# Side-chain replacements in a nanobody against a bacterial plasmid stabilization protein

A glutamate on one helix of the target, a bacterial plasmid stabilization system protein, meets the starting nanobody through both CDR1 and the framework. Beside it lies a hydrophobic patch shared between the helices and the first strand. Nothing here has been tested at the bench, and all structures and effects on binding are computed predictions.

Target sequence: MYRIVFHKLVEEDLKKIDKSDVEKIFKTIEKKLMIDPISFGKPLIGELKGCRRLRIGIYRVVYRFDGEKVLVFILKIGFRRNSEVYMEAAKRINLPKVMC

Starting nanobody: QVQLVESGGGSVQAGGSLRLSCAASGYSLRLMDVGWFRQAPGKEREGVAALLPFIFKTYYADSVKGRFTVSLDNAKNTVYLQMNSLKPEDTALYYCAAAEGTGGGGLRPSDYDYWGQGTQVTVSA

This is the structural model for those sequences.
Amino acid sequence: MYRIVFHKLVEEDLKKIDKSDVEKIFKTIEKKLMIDPISFGKPLIGELKGCRRLRIGIYRVVYRFDGEKVLVFILKIGFRRNSEVYMEAAKRINLPKVMC
Amino acid sequence: QVQLVESGGGSVQAGGSLRLSCAASGYSLRLMDVGWFRQAPGKEREGVAALLPFIFKTYYADSVKGRFTVSLDNAKNTVYLQMNSLKPEDTALYYCAAAEGTGGGGLRPSDYDYWGQGTQVTVSA
């Protein structure tokens, strides 16, 4: 089972999301990404090569994982609109914790 | 990076109550595993309570179950330990701890990466 580590800026992402939807997002991450981060998300390309995205209704979770350390690193949680979530996740990829 | 500051300790007679606070800076506690620990003189540090906000779980040591309650105020980035029906055996230095990697935390000190300096709780007979 994978441990989940959040980028520190994810708290700012969550402040924009209704409390009930934050709970749904957390439960979905637990049920899917903690179990199988490969099967439930799809790979991204370009600046986000090596990252994946998970769809949760109108939300997108951008993440990467390390199978050796058994870690999922959540980069960004955002709305699906005009690729905004992916552009902002790309800015964060240059600030990863040591997990990668 | 993450700094934890405990407060709310003090002296109280048996049967009394105290509320400990753990204020965090540098990272949001709702995205971490948080634990309360205590250490009496001459004893090993032991887990008292843990709060895992991401997976909506709490844990308590058997010795405090039903008397202590852990909670989070996300707006203040602060975790509380409400301690009721205090006993002299609860006398100890109480520590707040936190860990990245949500979901792996429990009542073992090795589960945690960041530690506060502690706040003293003294319960007189």

Numbering is sequential along each chain, without an antibody scheme. Every replacement is in the nanobody, and each mutant is built from and compared with the working design, the best so far.

## 1. Positions 28 and 31

S28H and L31F alter CDR1, where Ser28 hydrogen-bonds to target Glu11 and Leu31 rests against target Phe6, Val10, Glu11 and Phe26. The mutant is a far poorer predicted binder, with no reliable placement on the target. Either ring may be too bulky for this close-fitting loop.

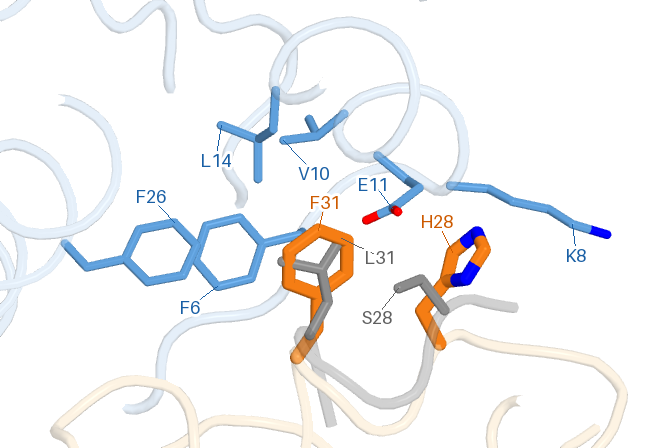
L31F and S28H near target Phe6, Glu11 and Phe26, with old side chains in gray, new ones in orange and target residues in blue. Only one of the repeated predictions is pictured each time, with dashes for its possible hydrogen bonds; the text goes by what most predictions agree on, which may be fewer bonds.

## 2. Positions 54 and 101

F54H replaces the CDR2 ring nestled among target Ile4, Phe6, Phe26, Ile29, Glu30 and Met34, while G101I replaces a CDR3 glycine that grazes the first strand. The calculation strongly disfavors the pair and yields no dependable complex. Histidine is probably too polar for this hydrophobic patch, although Ile101 could also be responsible.

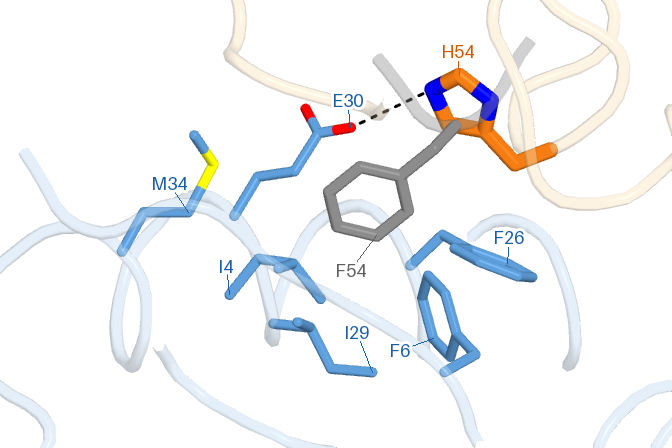
F54H among target Ile4, Phe6, Phe26, Ile29 and Met34.

## 3. Positions 28, 54 and 56

S28T, F54E and F56W change the serine bonded to target Glu11, the ring in the hydrophobic patch, and Phe56, which lies along target Glu23, Phe26 and Lys27. A large predicted loss follows, and the binding geometry is uncertain. A carboxylate among nonpolar residues and beside target Glu30 is a plausible cause, though untested alone.

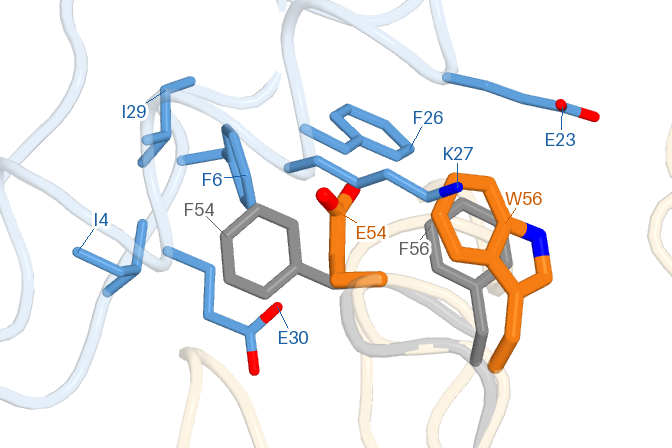
F54E and F56W laid onto the earlier design's pose, near target Phe6, Phe26, Lys27 and Glu30.

## 4. Positions 54 and 101 again

F54M puts methionine in place of the ring in the hydrophobic patch, and G101I again replaces the glycine near the strand. Binding is predicted to weaken greatly, with no trustworthy pose. Methionine is nonpolar, so the shape of the ring may matter too, but Ile101 could explain both this result and that of mutant 2.

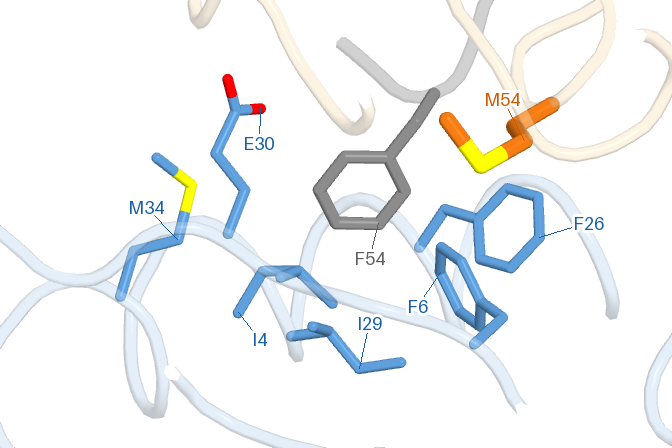
F54M beside target Ile4, Phe6, Phe26 and Met34.

## 5. Positions 54 and 56

F54P and F56L remove both CDR2 rings, which flank target Phe26. The result is a plain predicted loss. Pro54 reaches only Phe26, and Leu56 has no lasting contact. In CDR1, Ser28 and Arg30 lose their polar bonds to target Glu11, and Arg30 leaves target Leu14. A new salt bridge from Lys57 to target Glu30 and contact between Thr102 and target Ile4 apparently cannot make up for the uncovered hydrophobic surface.

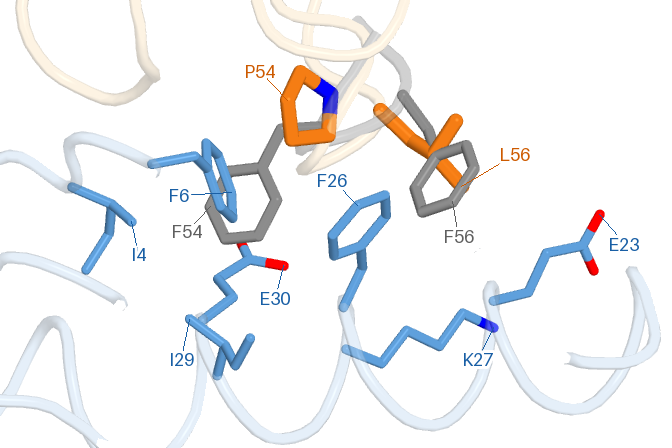
F54P and F56L near target Ile4, Phe6, Glu23, Phe26 and Lys27.

## 6. Positions 30 and 102

R30K changes the arginine that forms a salt bridge with target Glu11 and leans on Leu14. T102Y changes a residue whose backbone hydrogen-bonds to that of target Ile4. This mutant is heavily disfavored by the calculation and cannot be positioned reliably. Lysine may fail to reproduce arginine's bonding geometry, or tyrosine may crowd the strand.

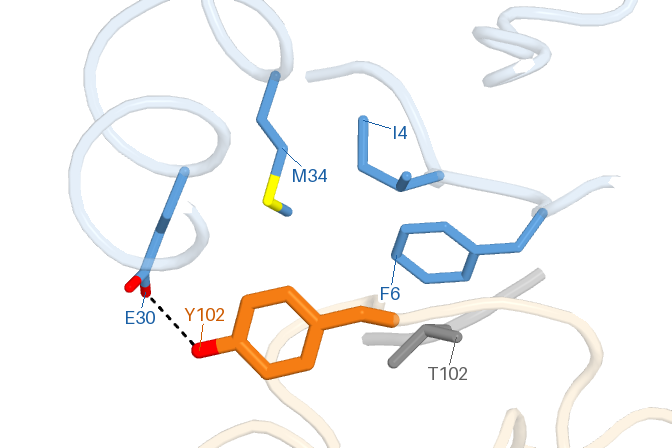
T102Y near target Ile4, Phe6, Glu30 and Met34.

## 7. Positions 28, 56 and 100

S28P, F56W and E100P replace the serine at target Glu11, the ring along target Glu23, Phe26 and Lys27, and a glutamate that brushes target Arg3, Val5 and Met99. The predicted loss is large, and no convincing complex emerges. Proline may distort CDR1 or tryptophan may fit the helix poorly, but the effects cannot be separated.

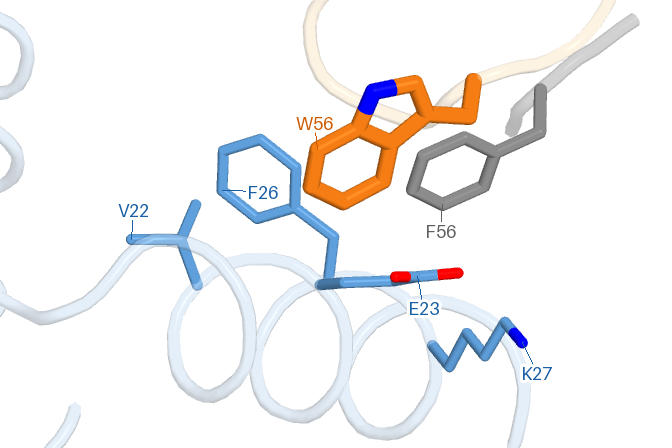
F56W beside target Val22, Glu23, Phe26 and Lys27.

## 8. Positions 28 and 55

S28A removes the hydroxyl bonded to target Glu11, and I55R replaces an isoleucine resting on target Glu30. The mutant is a far better predicted binder and becomes the working design. Ala28 still touches Glu11, without the hydrogen bond. Arg55 keeps the contact with Glu30 and adds a salt bridge. Pairing that acid with a positive charge is a likely source of the gain, although neither replacement is tested alone.

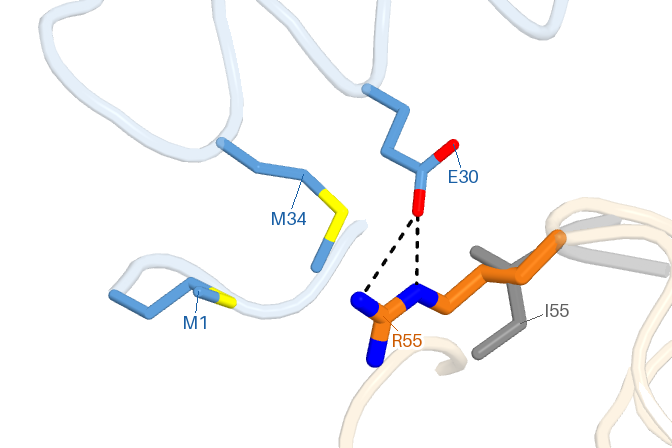
I55R near target Met1, Glu30 and Met34.

## 9. Positions 27, 32 and 100

Y27I replaces a tyrosine that hydrogen-bonds to the backbone of target Phe6 and lies against Phe6, Lys8 and Met99. M32Y and E100F change residues that touch target Met99, the former only faintly. The calculation disfavors the combination, and the nanobody adopts a different pose. Ile27 makes no stable contact, Tyr32 hydrogen-bonds to target Glu11, and Phe100 meets target Phe6, Val10, Glu11 and Leu14. The new rings seem to take over the surface CDR1 held before, to poorer effect.

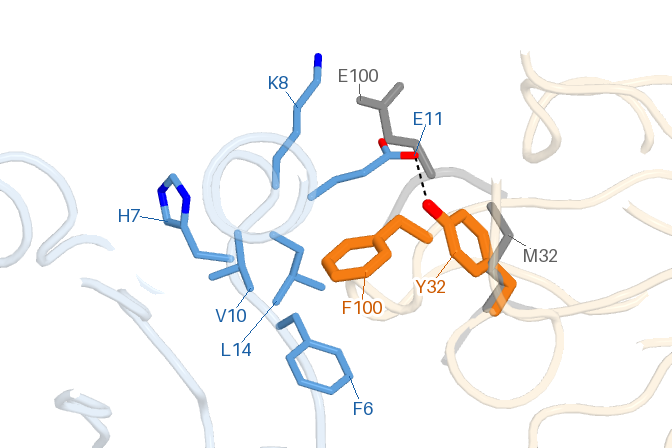
E100F and M32Y near target Phe6, Val10, Glu11 and Leu14, with the old binder laid onto the new pose.

## 10. Positions 100 and 114

E100M and Y114F alter two CDR3 residues at target Met99, which Glu100 rests on and Tyr114 only skims. Predicted binding is essentially unchanged, so the working design stands. Met100 lightly touches target Arg3, Val5 and Met99, and Phe114 has no persistent contact. Neither the acid nor the hydroxyl appears essential here.

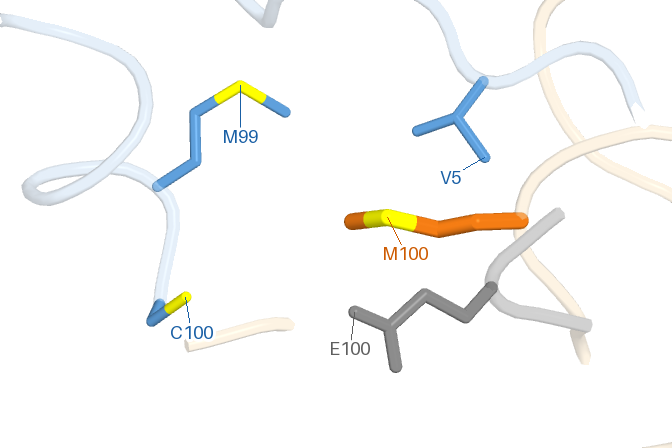
E100M near target Val5, Met99 and Cys100.

## 11. Positions 30 and 56

R30K replaces the arginine at target Glu11 and Leu14, and F56L the ring along the helix bearing target Phe26. Together they are predicted to weaken binding sharply. Lys30 only grazes Glu11, Leu56 loses hold of the target, and framework Asn74 loses its hydrogen bond to Glu11. Keeping charge or hydrophobicity seems insufficient when side-chain shape and reach change, in line with mutants 5 and 6.

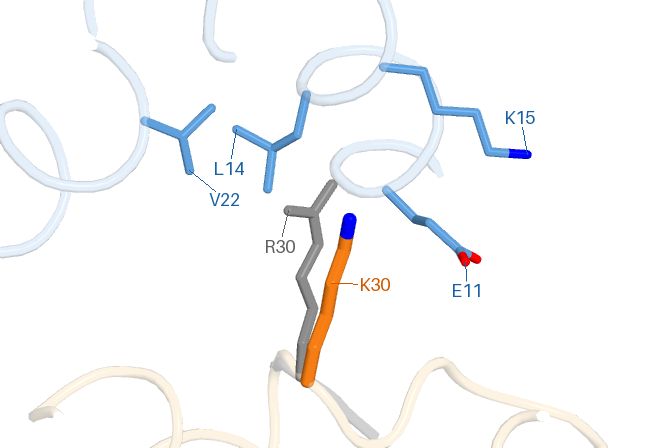
R30K near target Glu11, Leu14, Lys15 and Val22.

## 12. Positions 53 and 114

P53R and Y114H change residues in marginal contact with target Phe26 and Met99, respectively. The outcome is a large predicted loss. Neither new side chain engages the target. Thr102 gains contact with target Met34, but Arg55 no longer lies against target Glu30, and Asn74 loses its bond to target Glu11. The replaced contacts explain little, so Pro53 may serve to shape CDR2.

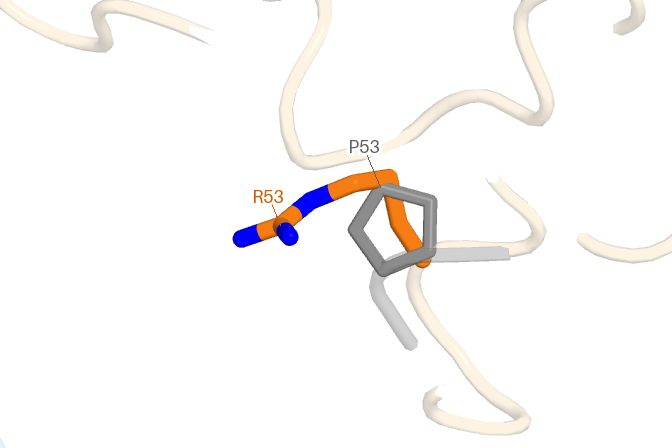
P53R, with no target residue close enough to be drawn.

## 13. Positions 27 and 31

Y27E replaces the tyrosine bonded to the backbone of target Phe6, and L31V shortens the leucine against target Phe6, Glu11 and Phe26. The mutant is a much poorer predicted binder whose pose remains unresolved. Both replacements remove nonpolar surface near Phe6, which may leave CDR1 poorly seated.

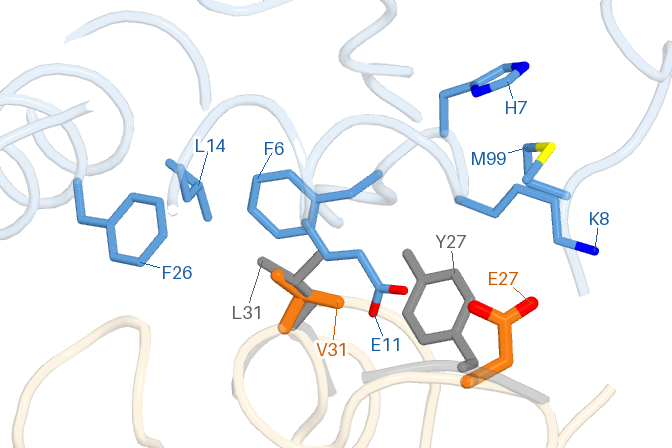
L31V and Y27E near target Phe6, Lys8, Glu11, Phe26 and Met99.

## 14. Positions 27 and 55

Y27S and R55S put serine in place of the tyrosine at target Phe6, Lys8 and Met99 and the arginine paired with target Glu30. The calculation goes strongly against them. Ser27 has no regular contact and Ser55 scarcely reaches Glu30. Asn74 also loses its bond to target Glu11, and Glu100 its contact with Met99. Serine is probably too short for either role.

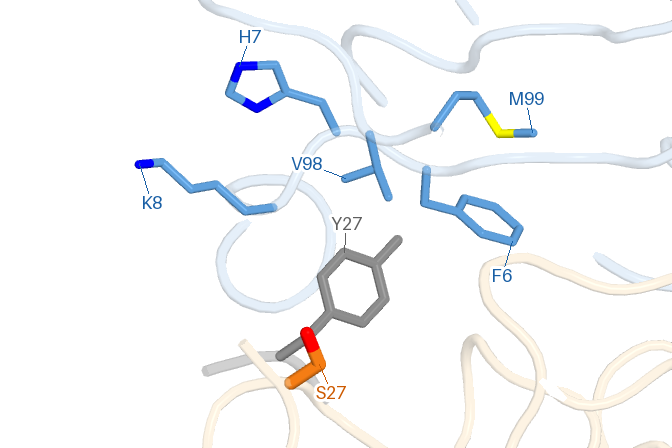
Y27S near target Phe6, Lys8, Val98 and Met99.

## 15. Positions 32, 100 and 102

M32L and E100P change the residues that graze and rest on target Met99, respectively. T102G replaces a threonine that touches target Ile4 and Phe6 and bonds to the Ile4 backbone. A plain predicted gain makes this the working design.

Leu32 and Tyr114 now lie against Met99, and Pro100 covers both target Val5 and Met99. Gly102 only brushes target Arg3 and Met34, while the backbone bond to Ile4 passes to Gly101. Lys57 gains a salt bridge to target Glu30, although Phe54 loses contact with Ile29 and Glu30. CDR3 may settle better along the strand in this arrangement. Pro100 is evidently tolerated here, suggesting that the other replacements caused the loss in mutant 7.

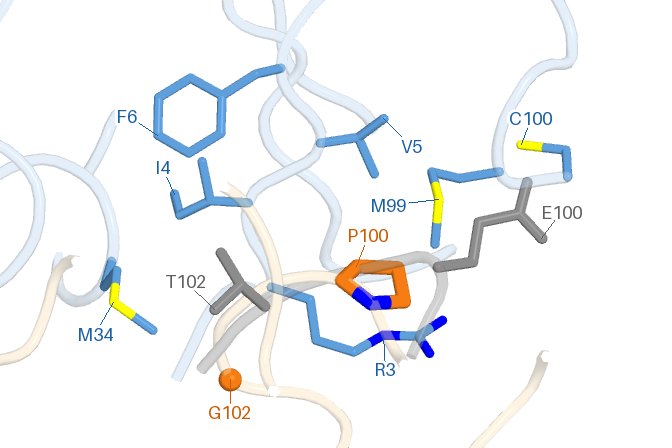
E100P and T102G near target Arg3, Ile4, Val5, Met34 and Met99.

## 16. Positions 101 and 105

G101P and G105P replace two CDR3 glycines, the first bonded to the backbone of target Ile4 and the second without steady contact. The pair is predicted to strengthen binding and is carried forward.

Pro101 keeps the backbone bond, and Pro105 stays clear of the target. Arg30 fits closer against target Glu11, and Phe54 regains target Ile29 and Glu30. Leu31 loses contact with target Phe26, Arg55 with target Met34, and Lys57 its salt bridge. Since the prolines add no contacts themselves, they may help by stiffening a glycine-rich loop.

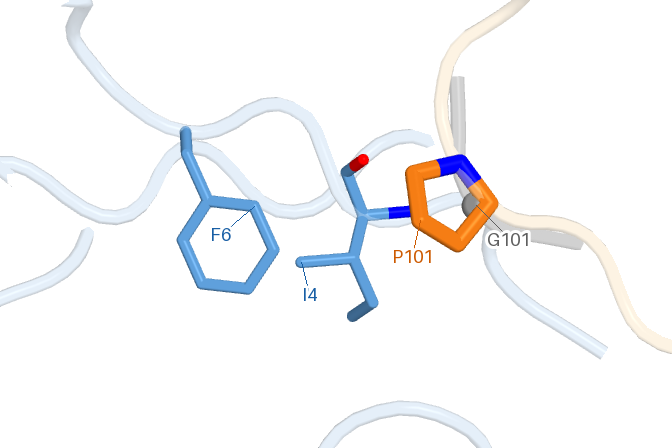
G101P beside target Ile4 and Phe6.

## 17. Positions 28 and 32

A28S and L32M restore the starting residues where Ala28 touches target Glu11 and Leu32 now only skims target Met99. The calculation finds little difference, and the working design is retained. Ser28 recovers its hydrogen bond to Glu11, while Met32 makes no lasting contact. That bond appears to be worth little, which points indirectly to Arg55 as the source of the gain in mutant 8.

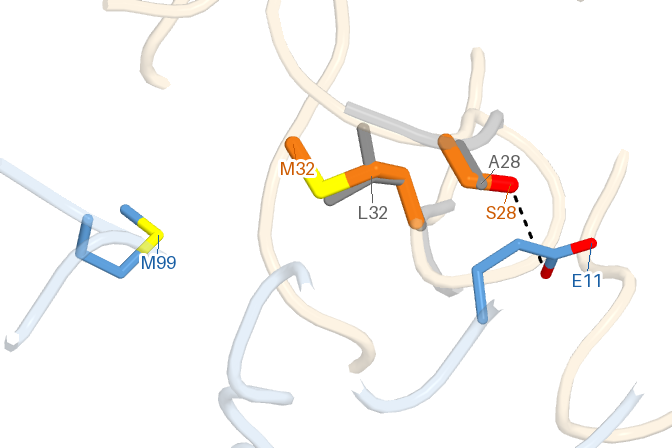
A28S and L32M near target Glu11 and Met99.

## 18. Positions 100 and 101

P100F replaces the proline that covers target Val5 and Met99 and hydrogen-bonds through its backbone to target Arg3. P101G replaces the one bonded to target Ile4. This is a poorer predicted binder. Phe100 keeps the nonpolar contacts and Gly101 the Ile4 bond, but the bond to Arg3 disappears. The shifts seen elsewhere in mutant 16 also reverse, including Phe54's return to Ile29 and Glu30. The adjacent prolines probably hold the loop in a shape suited to the strand.

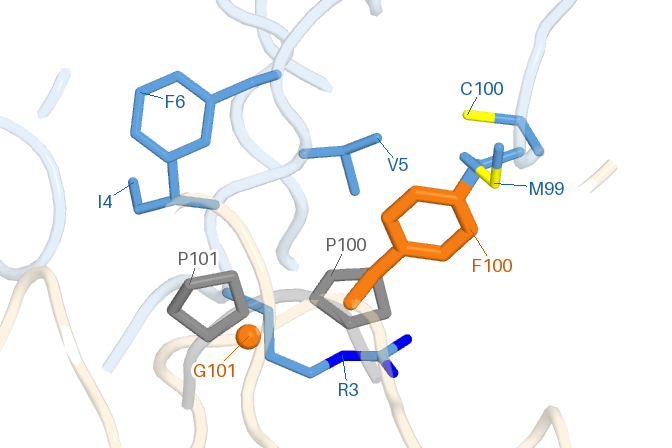
P100F and P101G near target Arg3, Ile4, Val5 and Met99.

## The resulting design

The best design is mutant 16, carrying S28A, M32L, I55R, E100P, G101P, T102G and G105P. It is a far better predicted binder than the start, and its interface is modelled with confidence. In this complex, nanobody Asp113 forms a salt bridge with target Arg3, and Arg55 lies against target Glu30, though without a clear salt bridge.

Final sequence: QVQLVESGGGSVQAGGSLRLSCAASGYALRLLDVGWFRQAPGKEREGVAALLPFRFKTYYADSVKGRFTVSLDNAKNTVYLQMNSLKPEDTALYYCAAAPPGGGPGLRPSDYDYWGQGTQVTVSA

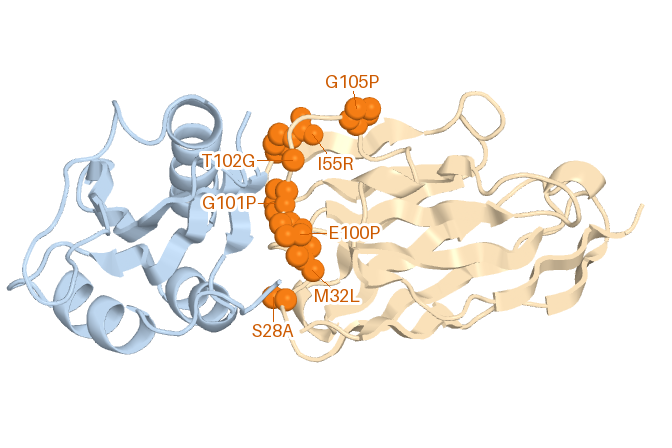
The whole final complex, with the target pale blue, the binder pale orange and side chains that differ from the start as orange spheres.

## What the target wants from a binder

The predictions favor aromatic and nonpolar cover around target Phe6 and Phe26. Binder Phe54 fills the hydrophobic patch, Phe56 lies along the helix, Leu31 sits against Phe6 and Val10, and Tyr27 combines a ring with a hydrogen bond to the Phe6 backbone. At the target's acids they favor arginine: Arg30 for Glu11, supported by Asn74, and Arg55 for Glu30. Position 28 accepts alanine or serine. Along the first strand, they favor a proline-rich CDR3 that offers backbone bonds to target Arg3 and Ile4 and nonpolar contact with Val5 and Met99.

Changes to avoid are smaller or charged substitutes for the rings at 27, 54 and 56, tryptophan at 56, resizing Leu31, lysine at 30, arginine at 53, and isoleucine at 101 or tyrosine at 102. Each appears only alongside other replacements, so these are predicted patterns rather than verdicts on single residues.